Mutating a nanobody against a DUF1272 protein

The target is a DUF1272 domain-containing protein from Pseudomonadota. The site consists mostly of loops, with a little helix and strand, and mixes charged, polar and nonpolar side chains.

Target sequence: MRTPRPIPSPAQEIPMLALRPGCECCDRDLPPDSTEARICTYECTFCADCVENKLHGICPNCGGELVKRPRRPAAMLARHPASTERIHHPERCRNAA

Starting nanobody: QVQLVESGGRLVQTGGSLRLSCAASGDTSSIIEMGWFRQAPGKEREFVAAIYHLLGVPYYADSVAGRFTISRDNAKNTVALQMNSLKPEDTAIYYCAARAIIGVYDYEEYWGQGTQVTVSS

Residues are numbered sequentially along each chain, not by an antibody scheme, and CDR1, CDR2 and CDR3 are the nanobody's variable loops. All structures and changes in binding here are predictions, not measurements. Each mutant is built from and compared with the best design so far, the incumbent. The first incumbent is the starting nanobody, whose placement on the target is uncertain.

1. Y59H/V104T, in CDR2 and CDR3, is predicted to be damaging. It shrinks an aromatic ring and adds a hydroxyl to a nonpolar position. Neither parent nor mutant docks reliably, so contacts cannot explain the result.

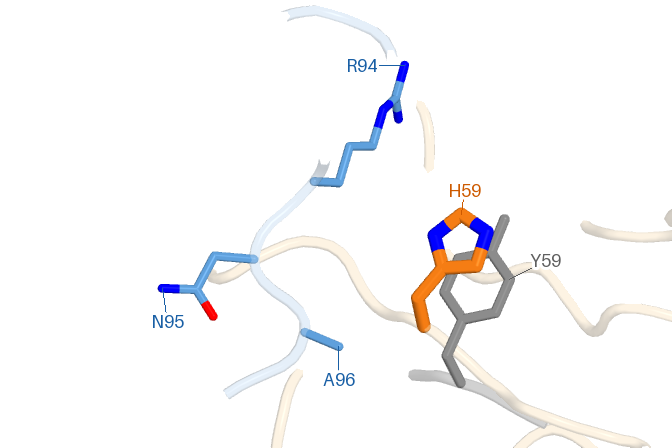
Y59H near target Arg94, Asn95 and Ala96, with the old side chain gray, the new one orange and target residues blue. In every panel, a dashed line is a polar contact in that particular model; only those that persist from model to model count as bonds in the text.

2. P58T/I101A/Y107H is predicted to be strongly advantageous and becomes the incumbent. A credible complex appears, in which the nanobody's His107, in CDR3, rests against target Asn61 and hydrogen-bonds to its backbone. Nearby, binder Ala101 grazes Asn61, while Thr58 in CDR2 has no steady partner. The compact, polar histidine may suit this loop, but the mutations share the credit.

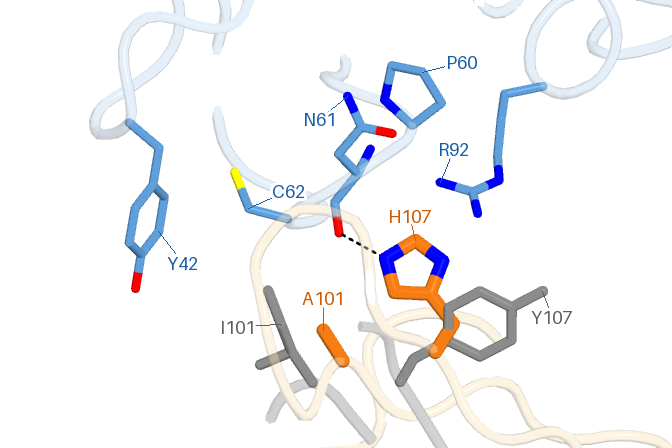
Y107H and I101A with target Pro60, Asn61 and Cys62.

3. The prediction for Y52P/Y59W/V104I is damaging. In CDR2, Pro52 keeps Tyr52's contact with target Ile58 but loses Gly63. Binder Trp59 lies against target Leu55, His56 and Ile58, without the hydrogen bond Tyr59 made to the Leu55 backbone. Binder Ile104 meets target Tyr42 as valine did, so the CDR2 changes are the likelier cause.

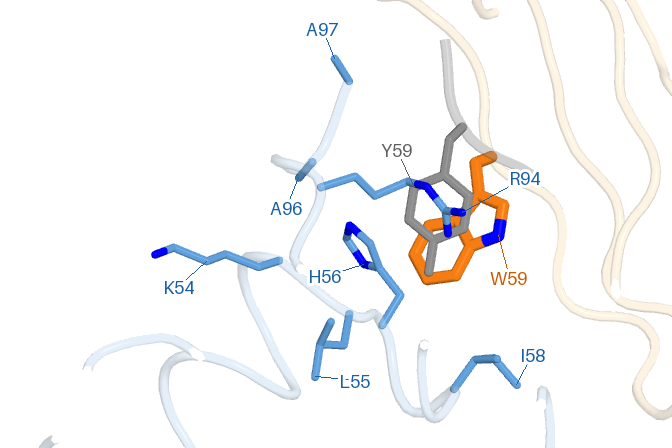
Y59W with target Leu55, His56, Ile58 and Ala96.

4. V104L/Y105L, both in CDR3, is predicted to be severely damaging, and the docking becomes unreliable. The incumbent's Tyr105 hydrogen-bonds to target Glu24 and nestles among Cys44, Asn61, Ile87 and His89. Leucine offers neither its broad ring nor its hydroxyl, though enlarging Val104 beside target Tyr42 may also hurt.

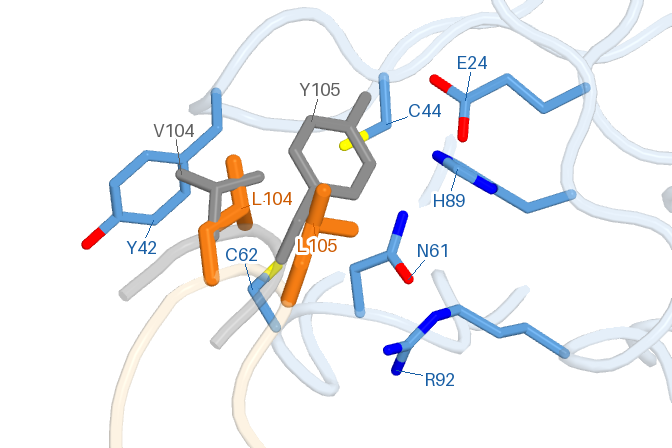
Y105L and V104L with target Glu24, Tyr42, Cys44 and His89.

5. For L55K/Y59P/Y105A, the predicted effect is very damaging, with no dependable placement. Alanine removes the Tyr105 ring, and proline removes the Tyr59 side chain that bonded to the target backbone. Lysine brings charge to where the binder's Leu55, in CDR2, touched target Ile58 and Glu65. Any of these could contribute.

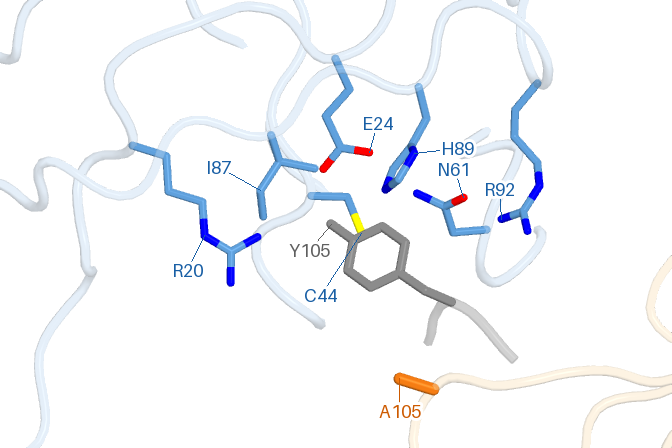
Y105A, laid onto the earlier design's pose, with target Glu24, Cys44, Ile87 and His89.

6. I32P, in CDR1, is predicted to be severely damaging. The binder's Ile32 covered target Cys62 and Gly63, and this mutation alone leaves the complex uncertain. Proline may sacrifice that nonpolar cover, distort the loop, or both.

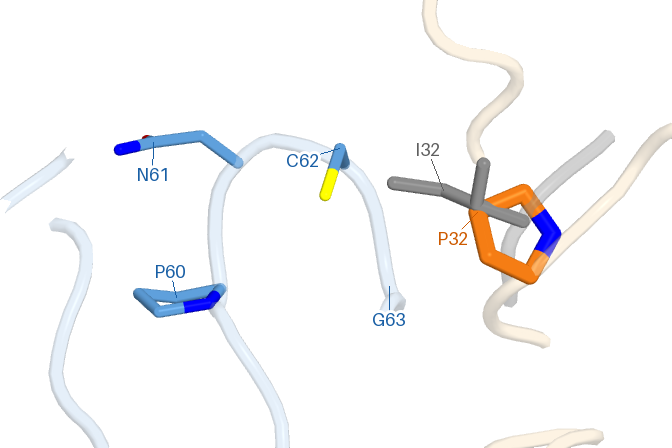
I32P with target Cys62 and Gly63.

7. R99G/H107Y is predicted to be highly damaging, and no convincing complex remains. These CDR3 side chains hydrogen-bonded to neighbouring stretches of target backbone, Arg99 at Pro60 and His107 at Asn61. Glycine has no side chain to offer, and the longer tyrosine probably cannot reproduce histidine's geometry.

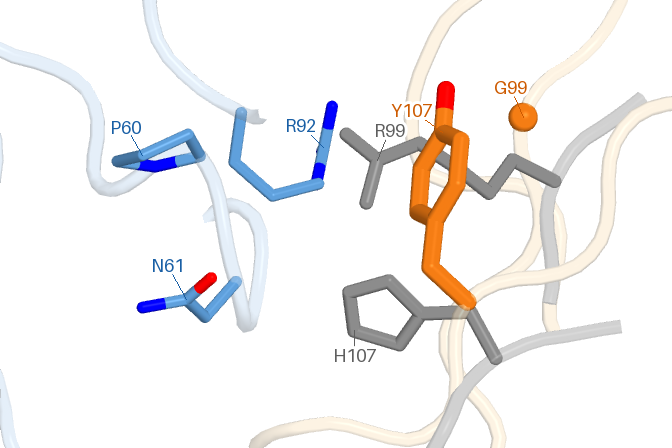
H107Y and R99G with target Pro60, Asn61 and Arg92.

8. Y59F/R99I/Y105Q also comes out as severely damaging in the prediction, with no settled placement. Phenylalanine and isoleucine cannot make their predecessors' side-chain hydrogen bonds to target Leu55 and Pro60. Glutamine could in principle bond to target Glu24, but lacks Tyr105's flat surface.

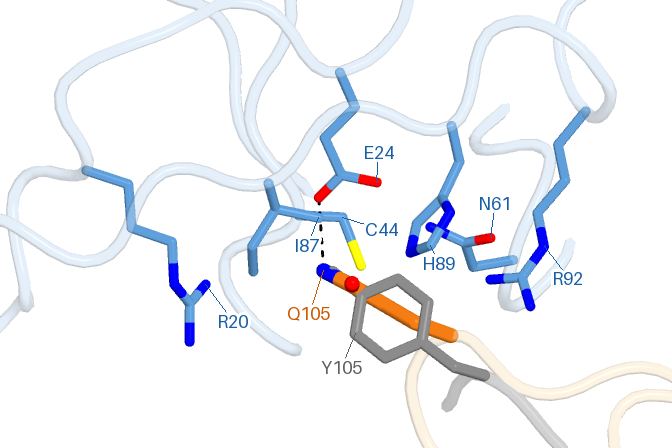
Y105Q with target Glu24, Asn61, Ile87 and His89.

9. With Y52Q/L55V/H107M, the prediction is again very damaging. The binder's Tyr52 and Leu55 both lay against target Ile58, and their replacements offer less nonpolar surface. Methionine cannot donate His107's hydrogen bond to target Asn61. The mutant's placement is too uncertain to say which loss matters.

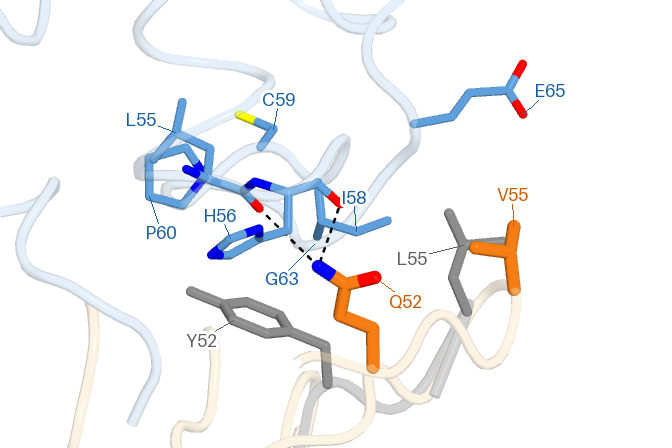
Y52Q and L55V with target Ile58, Gly63 and Glu65.

10. L55Y/Y105G is predicted to be severely damaging and does not dock reliably. It puts a ring where the binder's Leu55 touched target Ile58, and strips away the ring that reached target Glu24 and His89. The extensive contacts of Tyr105 make its removal the stronger suspect.

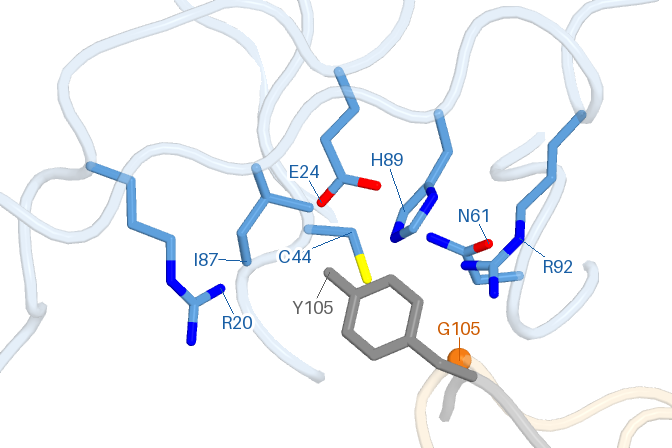
Y105G with target Glu24, Cys44, Ile87 and His89.

11. L55G/V104I/H107Y is expected to be highly damaging, again without a trustworthy complex. Glycine withdraws the binder's side chain from target Ile58 and Glu65, and tyrosine replaces the histidine at target Asn61. Isoleucine at 104 still allowed docking in mutant 3, which casts suspicion on the other mutations.

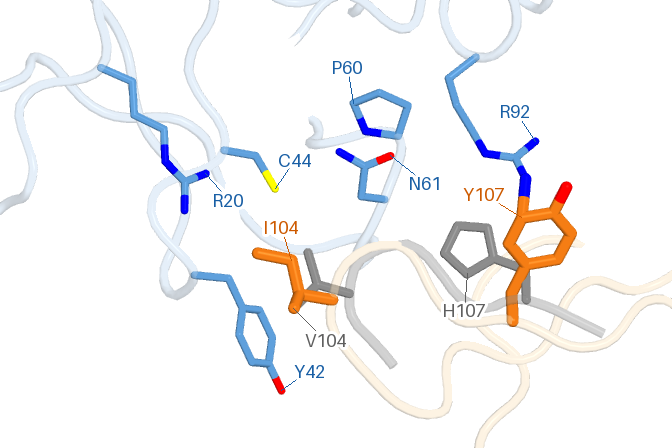
H107Y and V104I with target Tyr42, Pro60 and Asn61.

12. L54Q/L55Y is predicted to be advantageous and becomes the incumbent. Binder Tyr55 keeps target Ile58 and lies over Gly64 in place of Glu65, while Gln54, like the leucine before it, only brushes this loop. Binder Tyr52 gains target Pro60, and Ile32 loses Gly63. A flat ring plausibly suits the exposed backbone of a glycine, although the pair's effects are not separated. The result also points to Y105G as the problem in mutant 10.

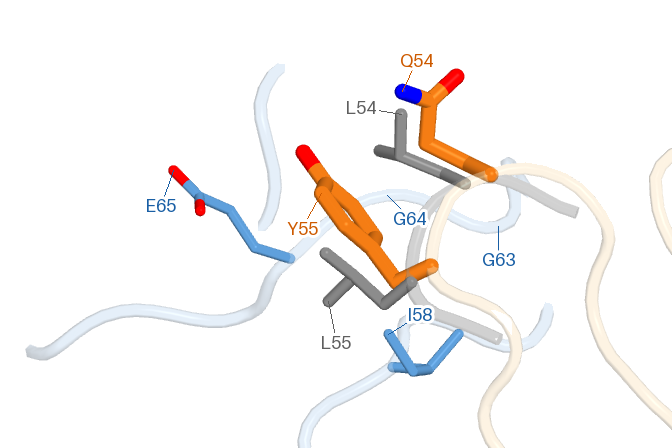
L55Y and L54Q with target Ile58, Gly63, Gly64 and Glu65.

13. Y59H, now on its own, is predicted to be advantageous and is carried forward. Histidine gives up the hydrogen bond to the target's Leu55 backbone, but stays against Leu55 and His56 and adds Ala96. Binder Tyr60 gains a backbone-to-backbone hydrogen bond with target Ala97, so the smaller ring may let the target's tail approach. In mutant 1, the same mutation had a different background and came with V104T.

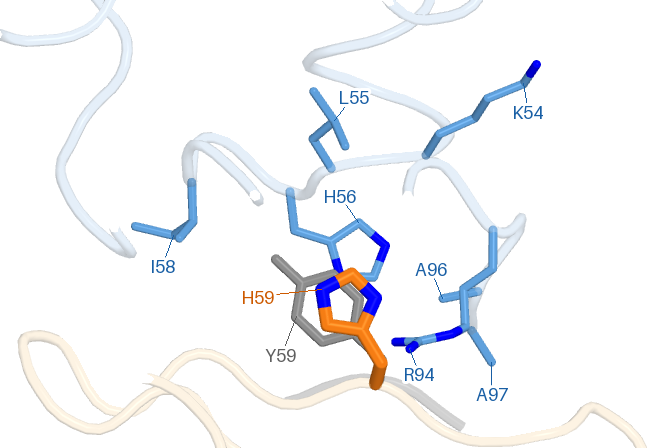
Y59H with target Leu55, His56, Ala96 and Ala97.

14. V57T, in CDR2, is predicted to be tolerated, with little change, and the incumbent stays. Threonine touches target Ile58 just as the similarly shaped valine does, and its hydroxyl finds no target partner.

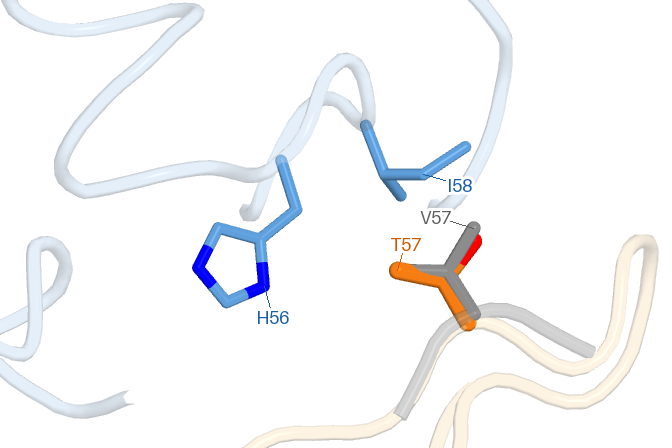
V57T with target His56 and Ile58.

15. Y105N alone is predicted to be severely damaging. The incumbent's Tyr105 hydrogen-bonds to target Arg20 and Glu24 and contacts Cys44, Asn61, Ile87 and His89. Asparagine has only a backbone hydrogen bond to target Arg92. Bonds from binder Thr58 to target His56 and from His107 to Arg92 also vanish. This isolates position 105 and suggests that its long, hydroxyl-tipped ring anchors the complex.

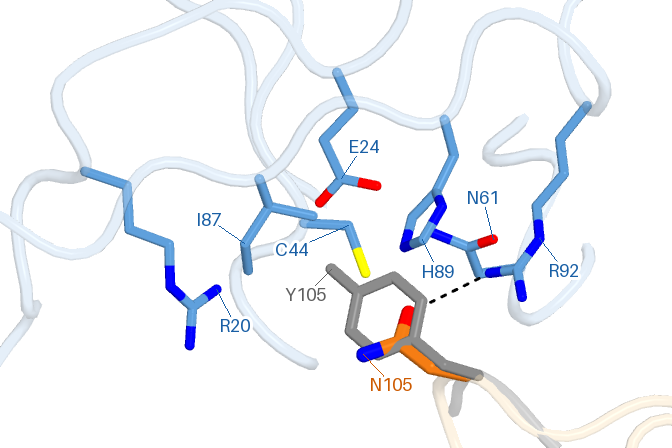
Y105N with target Arg20, Glu24, His89 and Arg92.

16. The predicted effect of V57T/V104T/E109V is very damaging. Binder Thr104 only skims target Tyr42, which valine sat firmly against, and position 109 in CDR3 has no steady partner before or after. Elsewhere, binder Phe47, Tyr52 and Thr58 lose target Arg94, Pro60 and His56, respectively. Since V57T alone is tolerated, weaker nonpolar contact at 104 is a reasonable suspect.

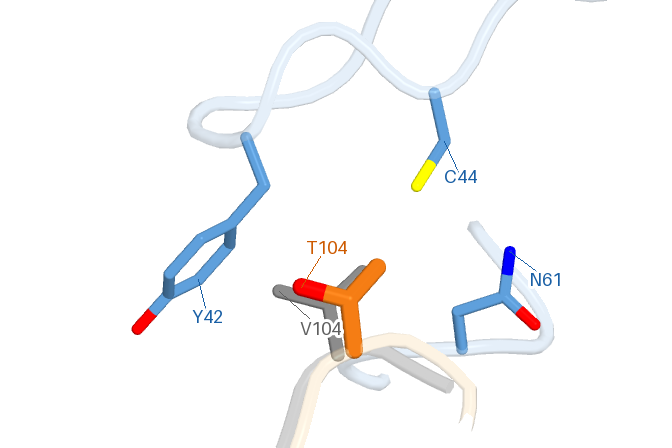
V104T with target Tyr42, Cys44 and Asn61.

17. E33L/Y52D/Y55H is predicted to be severely damaging, leaving the placement in doubt. Leucine removes the salt bridge from Glu33, in CDR1, to target Arg94. Aspartate and histidine replace the tyrosines covering target Ile58, Pro60, Gly63 and Gly64, a largely nonpolar patch that probably suits a carboxylate poorly.

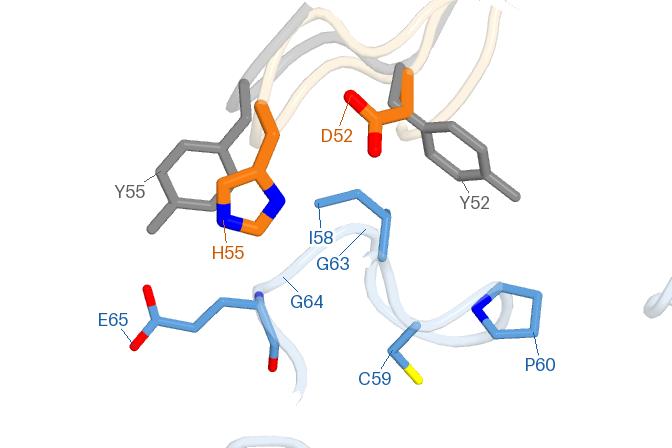
Y52D and Y55H, laid onto the earlier design's pose, with target Ile58, Pro60, Gly63 and Gly64.

18. E33R/G103D/E109V is predicted to be advantageous and becomes the incumbent. Binder Arg33 abandons the salt bridge and merely grazes target Ala96 and Ala97, while Asp103 in CDR3 has no steady partner. Binder Val109 now touches target Ala97, framework Phe37 gains both alanines, and Phe47 shifts from Arg94 to Asn95. Hydrogen bonds from binder Tyr60 to target Ala97 and from Arg99 to Pro60 are lost. Better nonpolar contact with the tail may outweigh these losses, though no single mutation can be credited.

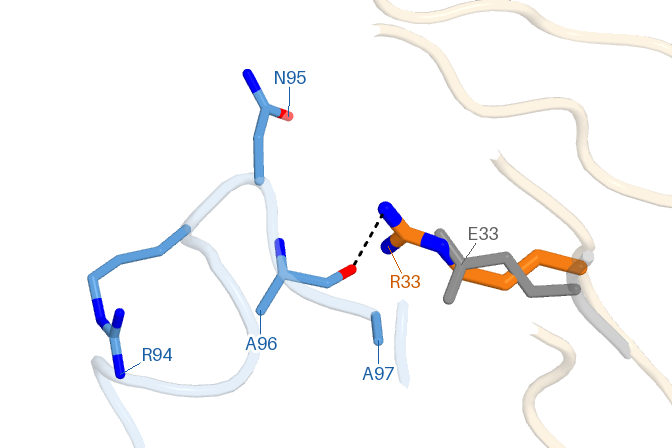
E33R with target Arg94, Asn95, Ala96 and Ala97.

Mutant 18 is the best design overall, with a confidently modelled interface and predicted binding far better than at the start. It carries E33R/L54Q/L55Y/P58T/Y59H/I101A/G103D/Y107H/E109V.

Final nanobody: QVQLVESGGRLVQTGGSLRLSCAASGDTSSIIRMGWFRQAPGKEREFVAAIYHQYGVTHYADSVAGRFTISRDNAKNTVALQMNSLKPEDTAIYYCAARAAIDVYDHEVYWGQGTQVTVSS

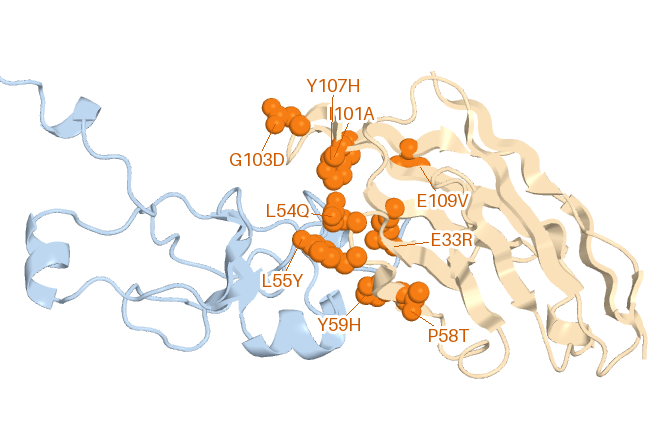
The final complex, with the target pale blue, the binder pale orange and side chains that differ from the start as orange spheres.

The predictions most clearly favor tyrosine at binder position 105, bonded to target Glu24 and set among Cys44, Asn61, Ile87 and His89. Beside it, they favor a small nonpolar Val104 against target Tyr42 and a hydrogen-bonding His107 at Asn61, although neither is tested alone. The target's loop from Ile58 to Gly64 appears to want aromatic and nonpolar cover, supplied by binder Tyr52, Tyr55 and Ile32, with valine or threonine at 57. The compact His59 suits target Leu55 and His56 and bonds to Asn95. The target's terminal alanines sit against binder Phe37, Val109, Trp111 and Arg99, the last also bonding to the Ala97 backbone.

The predictions argue against replacing the binder's Tyr105 or putting proline at 32. Less directly, they discourage shrinking Tyr52, replacing Arg99 or His107, and making 104 polar. The salt bridge to target Arg94 appears dispensable when the tail finds other contacts.